# Mutating an antibody Fv against the calponin-2 CH domain

The target was the calponin-homology (CH) domain of human calponin-2: PQKEAELRTWIEGLTGLSIGPDFQKGLKDGTILCTLMNKLQPGSVPKINRSMQNWHQLENLSNFIKAMVSYGMNPVDLFEANDLFESGNMTQVQVSLLALAGKAK

The starting Fv, numbered sequentially along each chain, was: VH: QVQLVQSGAEVKKPGASVKVSCKASGYSFDDGEYEWVRQAPRQGLEWMGEIMFKFDYIRLNQKFKDRVTMTRDTSTSTVYMELSSLRSEDTAVYYCARNEPYRNQTYWGQGTLVTVSS VL: DIVMTQTPLSLSVTPGQPASISCRSSQSDVDSDGDVLLYWYLHKPGQPPQLLIYEVSKRASGVPDRFSGSGSGTDFTLKISRVEAEDVGVYYCMQSTPDTNTFGGGTKVEIK

The two are predicted to dock like this:
Amino acid sequence: PQKEAELRTWIEGLTGLSIGPDFQKGLKDGTILCTLMNKLQPGSVPKINRSMQNWHQLENLSNFIKAMVSYGMNPVDLFEANDLFESGNMTQVQVSLLALAGKAK
Amino acid sequence: QVQLVQSGAEVKKPGASVKVSCKASGYSFDDGEYEWVRQAPRQGLEWMGEIMFKFDYIRLNQKFKDRVTMTRDTSTSTVYMELSSLRSEDTAVYYCARNEPYRNQTYWGQGTLVTVSS
Amino acid sequence: DIVMTQTPLSLSVTPGQPASISCRSSQSDVDSDGDVLLYWYLHKPGQPPQLLIYEVSKRASGVPDRFSGSGSGTDFTLKISRVEAEDVGVYYCMQSTPDTNTFGGGTKVEIK
């Protein structure tokens, strides 16, 4: 809960976008996270899909994860798209985003 | 041109399993979403689940979650749906479908009749 | 569980006349900004189902413009501006939510 609030502050501060009241649902479509990566490393996610279709939201998340790899993230700190999209492992999502924030410092 | 060809009709006893195949041809196998829909006699359509192999993403109707498995064989471009612990109410025509990414076009298999009787 | 209720259960239509089919969701969903992924399918006798409308109002590839979809929230409508003989079959709506997809009970359309 406290770490989620810290992540919220960091992500919203960098992107200028609101996640909304539910952390998972706000990040699920991948648009905020892709925007975040472009702030950390311009051009790292050149296309961000704006679609309600699951395929395109999962593609956003896949592209975000690939951008984290290119940014130099340790593989053990990555999450899989379903960890966020289906709430499959929100703990790993949190671990991953905290690691990303640490690397960005 | 995408084509989906399903395996032939099956007769099973209650408690058995059935594995229906759906061979795709014509397009890249992994660049689409696959789903399974069934229709019992004199009933409407019932969605069973979907799979996007590109993203290791699967979503199942909770009614079938513990009894349905969806797999693939990339070398033969074939999707499989296995339904276990069959009951008489599982008698139905089972359809596979492939949706393009925007879901503006869907290709369907011809259907596979599965009959469960004692 | 979501229930999708279609009305009417059947229509008998004179060729060339309009038809309207209603689909109502038991769940006002959606977590997001109120948008719902709603689809319409036609299942003709002896054929697999076919997609008519995706995303509430968008016609699938090859679908004639006499078919139109509309609606929001929990209430959705498929209209056929001029019914033709080839339009005979059972029409189904399907709502897609993050957790599941749910078909309506179907509306049979036949020519009188």

All structures and binding effects were computed rather than measured, with a model scoring each interface.

## Mutant 1

Heavy-chain G32→F + Y57→F + Y102→D + light-chain D33→Y gave a large predicted gain and became the parent sequence. Heavy-chain Y102, in CDR-H3, had rested against target H56. The smaller, polar aspartate instead hydrogen-bonded to that histidine and made a backbone hydrogen bond with target Q53.

In CDR-H2, removing the hydroxyl from heavy-chain Y57 cost a hydrogen bond to target E86 and contact with N82, but the ring stayed against target L58, F85 and E86. Heavy-chain F32 only grazed target W55, and light-chain Y33 had no consistent partner. The new polar bonds may have helped, but no single mutation could be credited.

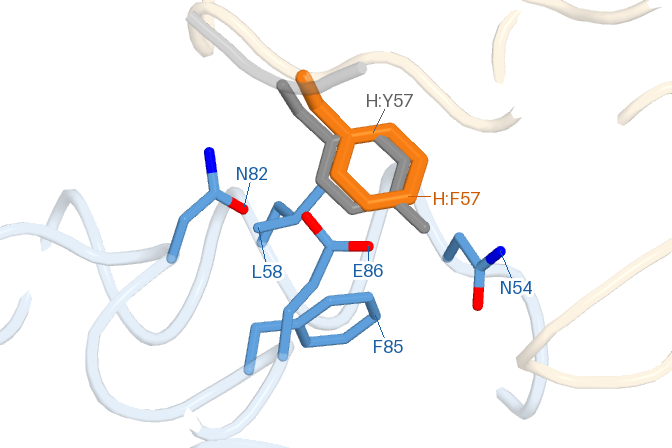
Heavy-chain Y57→F, with the old side chain in gray, the new one in orange, and target N54, L58, N82, F85 and E86 in blue. Each close-up shows one of several predicted models, with close polar atoms joined by dashes; the text follows the consensus of the predictions, so the two can differ.

## Mutant 2

With heavy-chain D31→F + F55→L + P101→Y + light-chain Y39→S, predicted affinity decreased sharply, and the parent sequence was kept. Heavy-chain F55 had lain against target W55, L58, E59 and S62, along a helix. Heavy-chain P101 and, marginally, D31 had met target W55, while light-chain Y39 had hydrogen-bonded to target Q53. The model could not place the mutant reliably, perhaps because so much of the interface was disturbed at once.

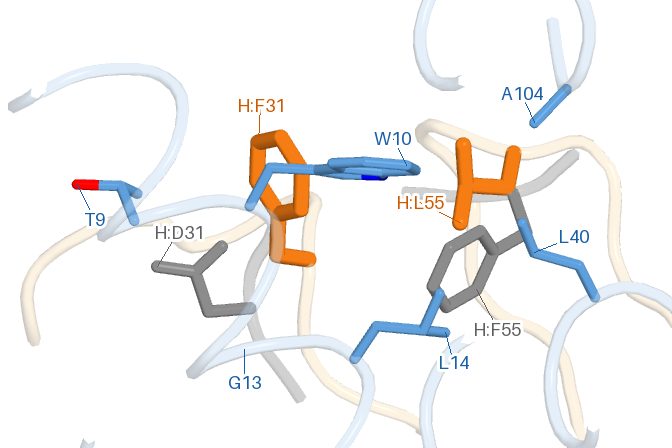
Heavy-chain F55→L + D31→F, with the old binder overlaid on the new pose, near target T9, W10, L14 and L40.

## Mutant 3

Heavy-chain F32→V was probably inferior by the score and was not adopted. Both side chains at this CDR-H1 position only brushed target W55. Elsewhere, light-chain L37 lost its contact with target Q53, and light-chain Y33 gained hydrogen bonds to the backbone of target R50 and S51. The larger ring may have supported the surrounding loops, though the contacts gave no clear explanation.

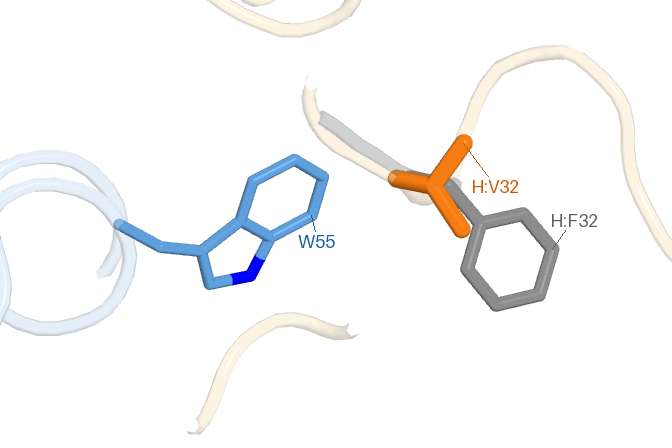
Heavy-chain F32→V beside target W55.

## Mutant 4

Heavy-chain R103→Y left predicted affinity essentially unchanged, so the parent sequence stood. The arginine had scarcely reached target Q53, whereas the tyrosine lay against target Q53, W55 and H56. Other contacts appeared too, but heavy-chain D102 lost its hydrogen bond to target H56. The added packing may have merely offset that loss: a fuller interface did not guarantee a predicted gain.

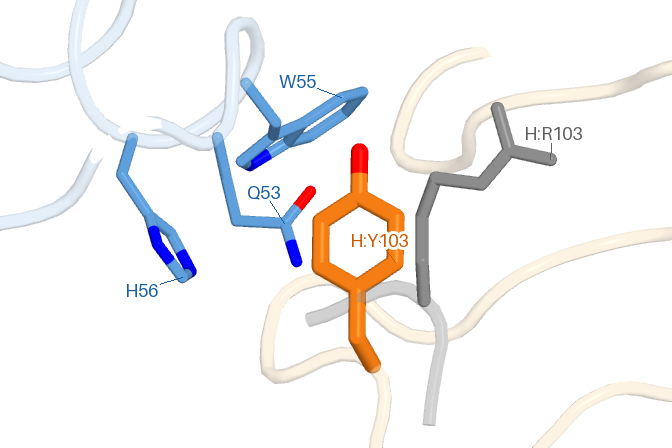
Heavy-chain R103→Y with target Q53, W55 and H56.

## Mutant 5

For heavy-chain F32→A + F57→Y + I58→T + D102→F, the predicted effect was strongly negative, and the mutant was dropped. Heavy-chain F102 touched target H56 but lacked the aspartate's hydrogen bonds to target H56 and Q53. Heavy-chain Y57 gained a hydrogen bond to target N54, while heavy-chain A32 and T58 made only glancing contacts. Replacing the histidine's polar partner with a nonpolar ring was a plausible cost, though it was not tested alone.

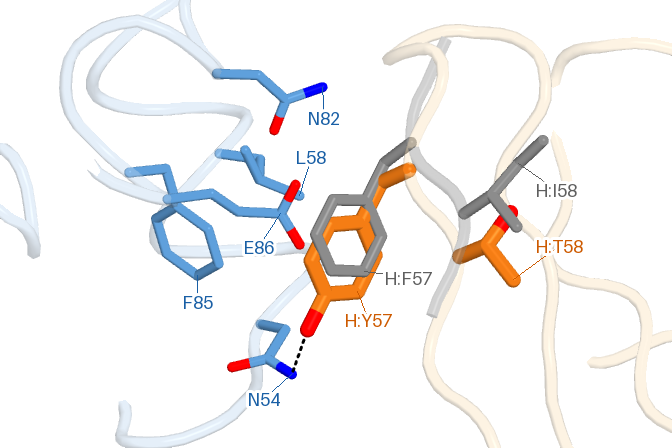
Heavy-chain F57→Y + I58→T with target N54, L58, N82, F85 and E86.

## Mutant 6

Heavy-chain F55→L + P101→I + R103→Q + light-chain E55→Y was expected to be a much weaker binder and was discarded. No dependable pose emerged, so only the old contacts could be interpreted. The mutations replaced heavy-chain F55 and P101, both neighbors of target W55, and removed the light-chain carboxylate at a position hydrogen-bonded to target Q53. Leucine is hydrophobic, but it may have lacked the broad, flat surface that phenylalanine offered the helix.

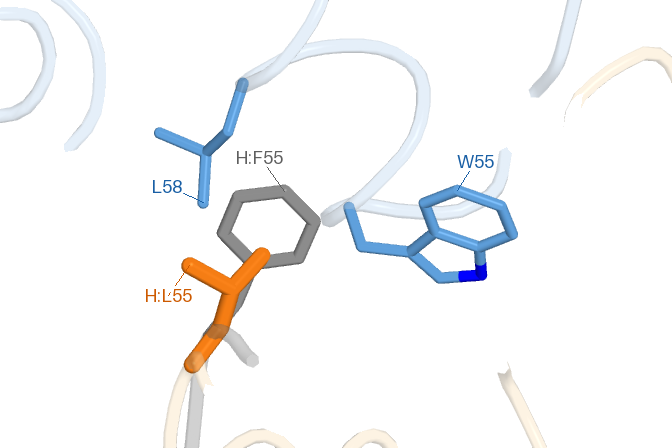
Heavy-chain F55→L near target W55 and L58, with the old binder superimposed on the new pose.

## Mutant 7

The predicted effect of heavy-chain M52→I + F55→Y + D56→H + P101→M was roughly neutral, and none was carried forward. Heavy-chain Y55 held on to only target L58 and S62, heavy-chain I52 lost target N54, and the backbone hydrogen bonds from CDR-H2 to target N82 disappeared. Heavy-chain K54 also came near the similarly charged target K66.

Meanwhile, the long, flexible heavy-chain M101 reached across target W55, H56 and E59 and made a backbone hydrogen bond with H56. Gains in CDR-H3 may have balanced losses in CDR-H2.

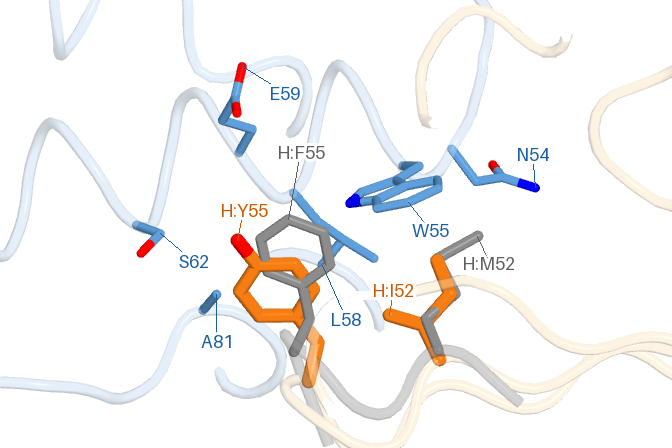
Heavy-chain F55→Y + M52→I with target N54, W55, L58, E59 and S62.

## Mutant 8

Heavy-chain F32→A + F57→Y + Q105→E + light-chain L37→D produced a predicted loss, leaving the parent sequence in place. Light-chain L37 had contacted target M52 and Q53. The aspartate kept only the methionine, a nonpolar neighbor poorly suited to a charge. Heavy-chain Y57 recovered its hydrogen bond to target E86, but that did not rescue the mutant. Heavy-chain A32 and E105 had little or no target contact, although indirect effects remained possible.

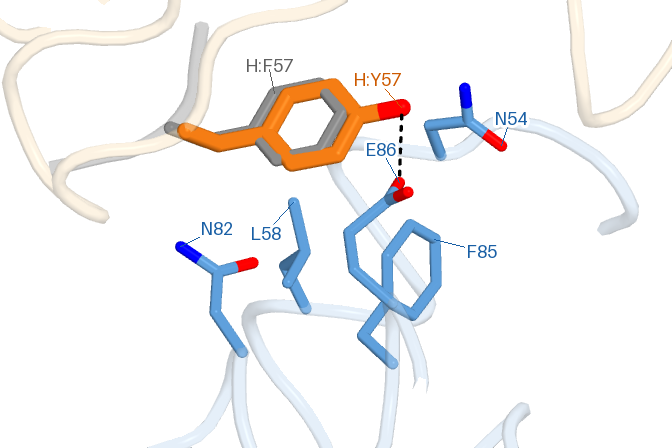
Heavy-chain F57→Y among target N54, L58, N82, F85 and E86.

## Mutant 9

Heavy-chain D31→W + M52→D + F55→V + D102→Y was far inferior by the score and was set aside. Its placement on the target was uncertain. A charge had replaced heavy-chain M52, which lay against target N54 and W55, and a small branched side chain had replaced the ring of heavy-chain F55. The aspartate that bonded to target H56 was gone as well. Any of these could have contributed.

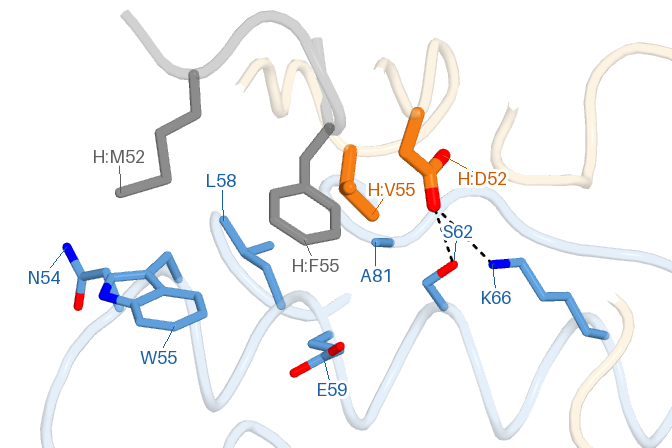
Heavy-chain F55→V + M52→D with target N54, W55, L58, E59, S62 and K66.

## Mutant 10

Heavy-chain F55→Q alone caused a large predicted loss and was rejected. The phenylalanine had covered target W55, L58, E59 and S62 and made a backbone hydrogen bond with target N82. With glutamine, the model found no convincing arrangement of the complex. This mutant isolated the position's importance, and suggested that a flexible polar amide could not replace a ring against the target's tryptophan and leucine.

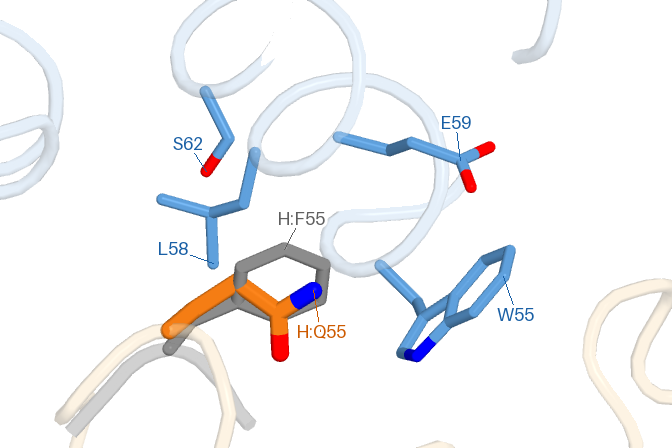
Heavy-chain F55→Q with target W55, L58, E59 and S62.

## Mutant 11

With light-chain V30→D, predicted affinity increased, and this mutant became the parent sequence. Neither valine nor aspartate at this CDR-L1 position touched the target consistently, but light-chain D35 in the same loop regained a contact with target M52 that had been lost in mutant 1. The benefit was presumably indirect, perhaps through a change in the loop's shape.

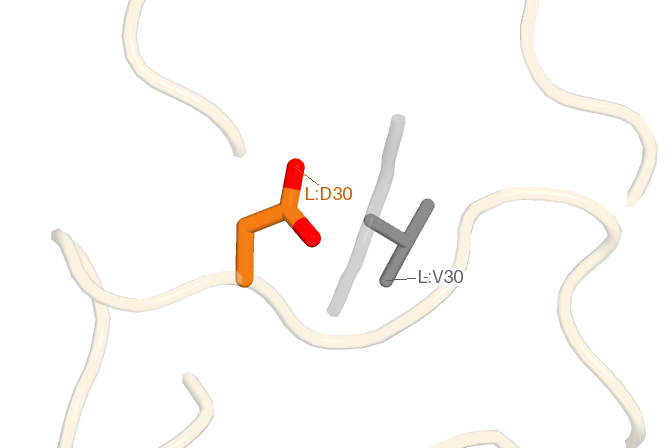
Light-chain V30→D, with the old binder overlaid on the new pose and no target residue near enough to draw.

## Mutant 12

Heavy-chain F32→A was expected to be a weaker binder than the new parent sequence, so phenylalanine stayed. Both residues only skimmed target W55, and contacts were actually gained elsewhere, including one between heavy-chain F57 and target N82. The contacts therefore did not explain the loss. Together with the probable loss for valine, it suggested that bulk here supported the binding loops. The same mutation may also have cost mutants 5 and 8.

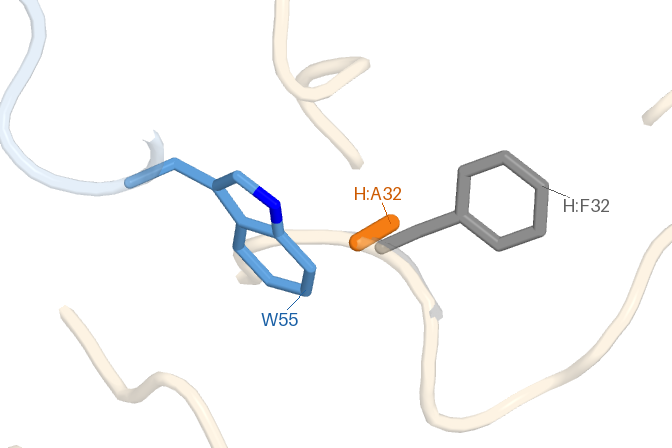
Heavy-chain F32→A beside target W55.

## Mutant 13

Heavy-chain D31→V + M52→I + F55→Y + light-chain Y33→L had a strongly negative predicted effect and was not kept. As in mutant 7, heavy-chain Y55 retained only target L58 and S62, heavy-chain I52 lost target N54, and heavy-chain K54 came away from target W55. This time there was no heavy-chain M101 to offer possible compensation, and heavy-chain D102 lost its hydrogen bond to target H56. A new backbone hydrogen bond between heavy-chain V31 and target W55 was apparently not enough. Neither residue at light-chain position 33 had a stable contact.

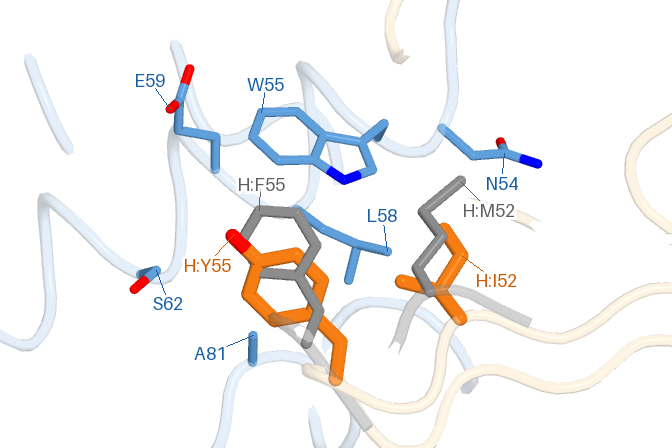
Heavy-chain F55→Y + M52→I near target N54, W55, L58, E59 and S62.

## Mutant 14

After heavy-chain F57→H + D102→Q + light-chain D35→T + E55→Y, predicted affinity decreased steeply, and the parent sequence was retained. The modelled complex was too uncertain to supply new contacts. Histidine put a more polar ring at the position that had met target L58 and F85. The other mutations removed acidic residues that had contacted target H56, M52 and Q53, respectively. Both packing and hydrogen bonding may have suffered.

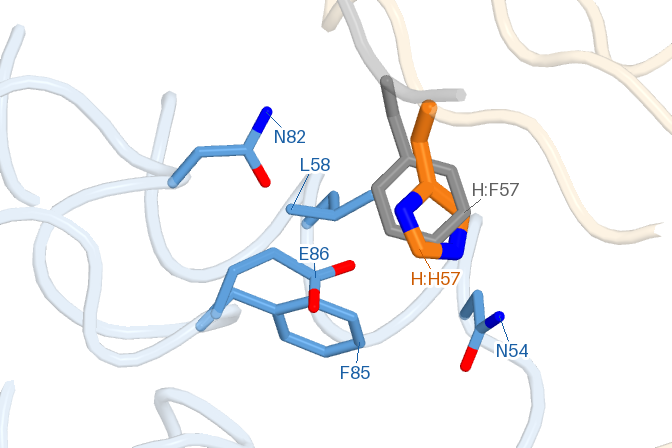
Heavy-chain F57→H with target N54, L58, N82, F85 and E86.

## Mutant 15

Heavy-chain M52→L + F53→P + T106→S + light-chain V36→T was superior by the score and became the parent sequence. Heavy-chain L52 kept a hydrophobic contact with target W55 but gave up N54, and the other new residues had no persistent target contact.

Around them, heavy-chain E33 settled against target W55, heavy-chain F57 reached target N54, and light-chain Y33 hydrogen-bonded to target D29. Target Q53 lost contacts with heavy-chain R103 and light-chain Y39 and E55. Proline restricts the backbone and may have steadied CDR-H2, but the gain belonged to the set as a whole.

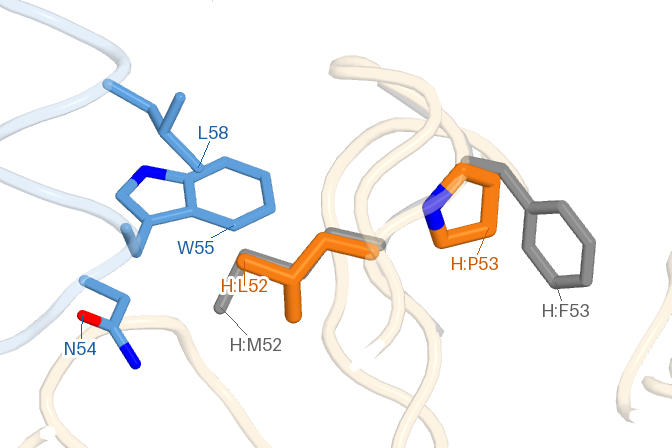
Heavy-chain M52→L + F53→P with target N54, W55 and L58.

## The resulting design

Mutant 15 was the best overall, with a confidently modelled interface and a large predicted gain over the start. It carried heavy-chain G32→F + M52→L + F53→P + Y57→F + Y102→D + T106→S and light-chain V30→D + D33→Y + V36→T.

Its sequence was: VH: QVQLVQSGAEVKKPGASVKVSCKASGYSFDDFEYEWVRQAPRQGLEWMGEILPKFDFIRLNQKFKDRVTMTRDTSTSTVYMELSSLRSEDTAVYYCARNEPDRNQSYWGQGTLVTVSS VL: DIVMTQTPLSLSVTPGQPASISCRSSQSDDDSYGDTLLYWYLHKPGQPPQLLIYEVSKRASGVPDRFSGSGSGTDFTLKISRVEAEDVGVYYCMQSTPDTNTFGGGTKVEIK

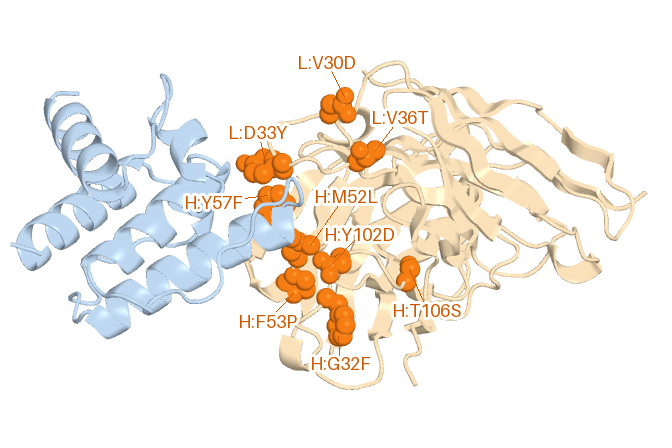
The whole final complex, with the target in pale blue, the binder in pale orange and side chains that differ from the start as orange spheres.

## What the predictions favored

The predictions favored an aromatic CDR-H2 surface against target W55, L58 and F85. The clearest preference was for phenylalanine at heavy-chain position 55. Heavy-chain F57 extended that surface, although its advantage over tyrosine was never isolated. Nonpolar heavy-chain L52 and P101 helped surround target W55, along with heavy-chain E33 and K54, while heavy-chain F55 and D56 made backbone hydrogen bonds with target N82.

Beside this patch, the best designs offered target H56 a small polar partner, heavy-chain D102. In the final model, light-chain Y33, D35, L37 and P98 enclosed target M52, with hydrogen bonds to nearby residues. Heavy-chain F32 and light-chain D30 were each favored despite little or no direct contact.

The predictions argued against glutamine at heavy-chain position 55 and against shrinking heavy-chain F32. Leucine or valine at heavy-chain position 55, replacement of heavy-chain D102, and aspartate at heavy-chain position 52 or light-chain position 37 also accompanied predicted losses, though each was tested only alongside other mutations.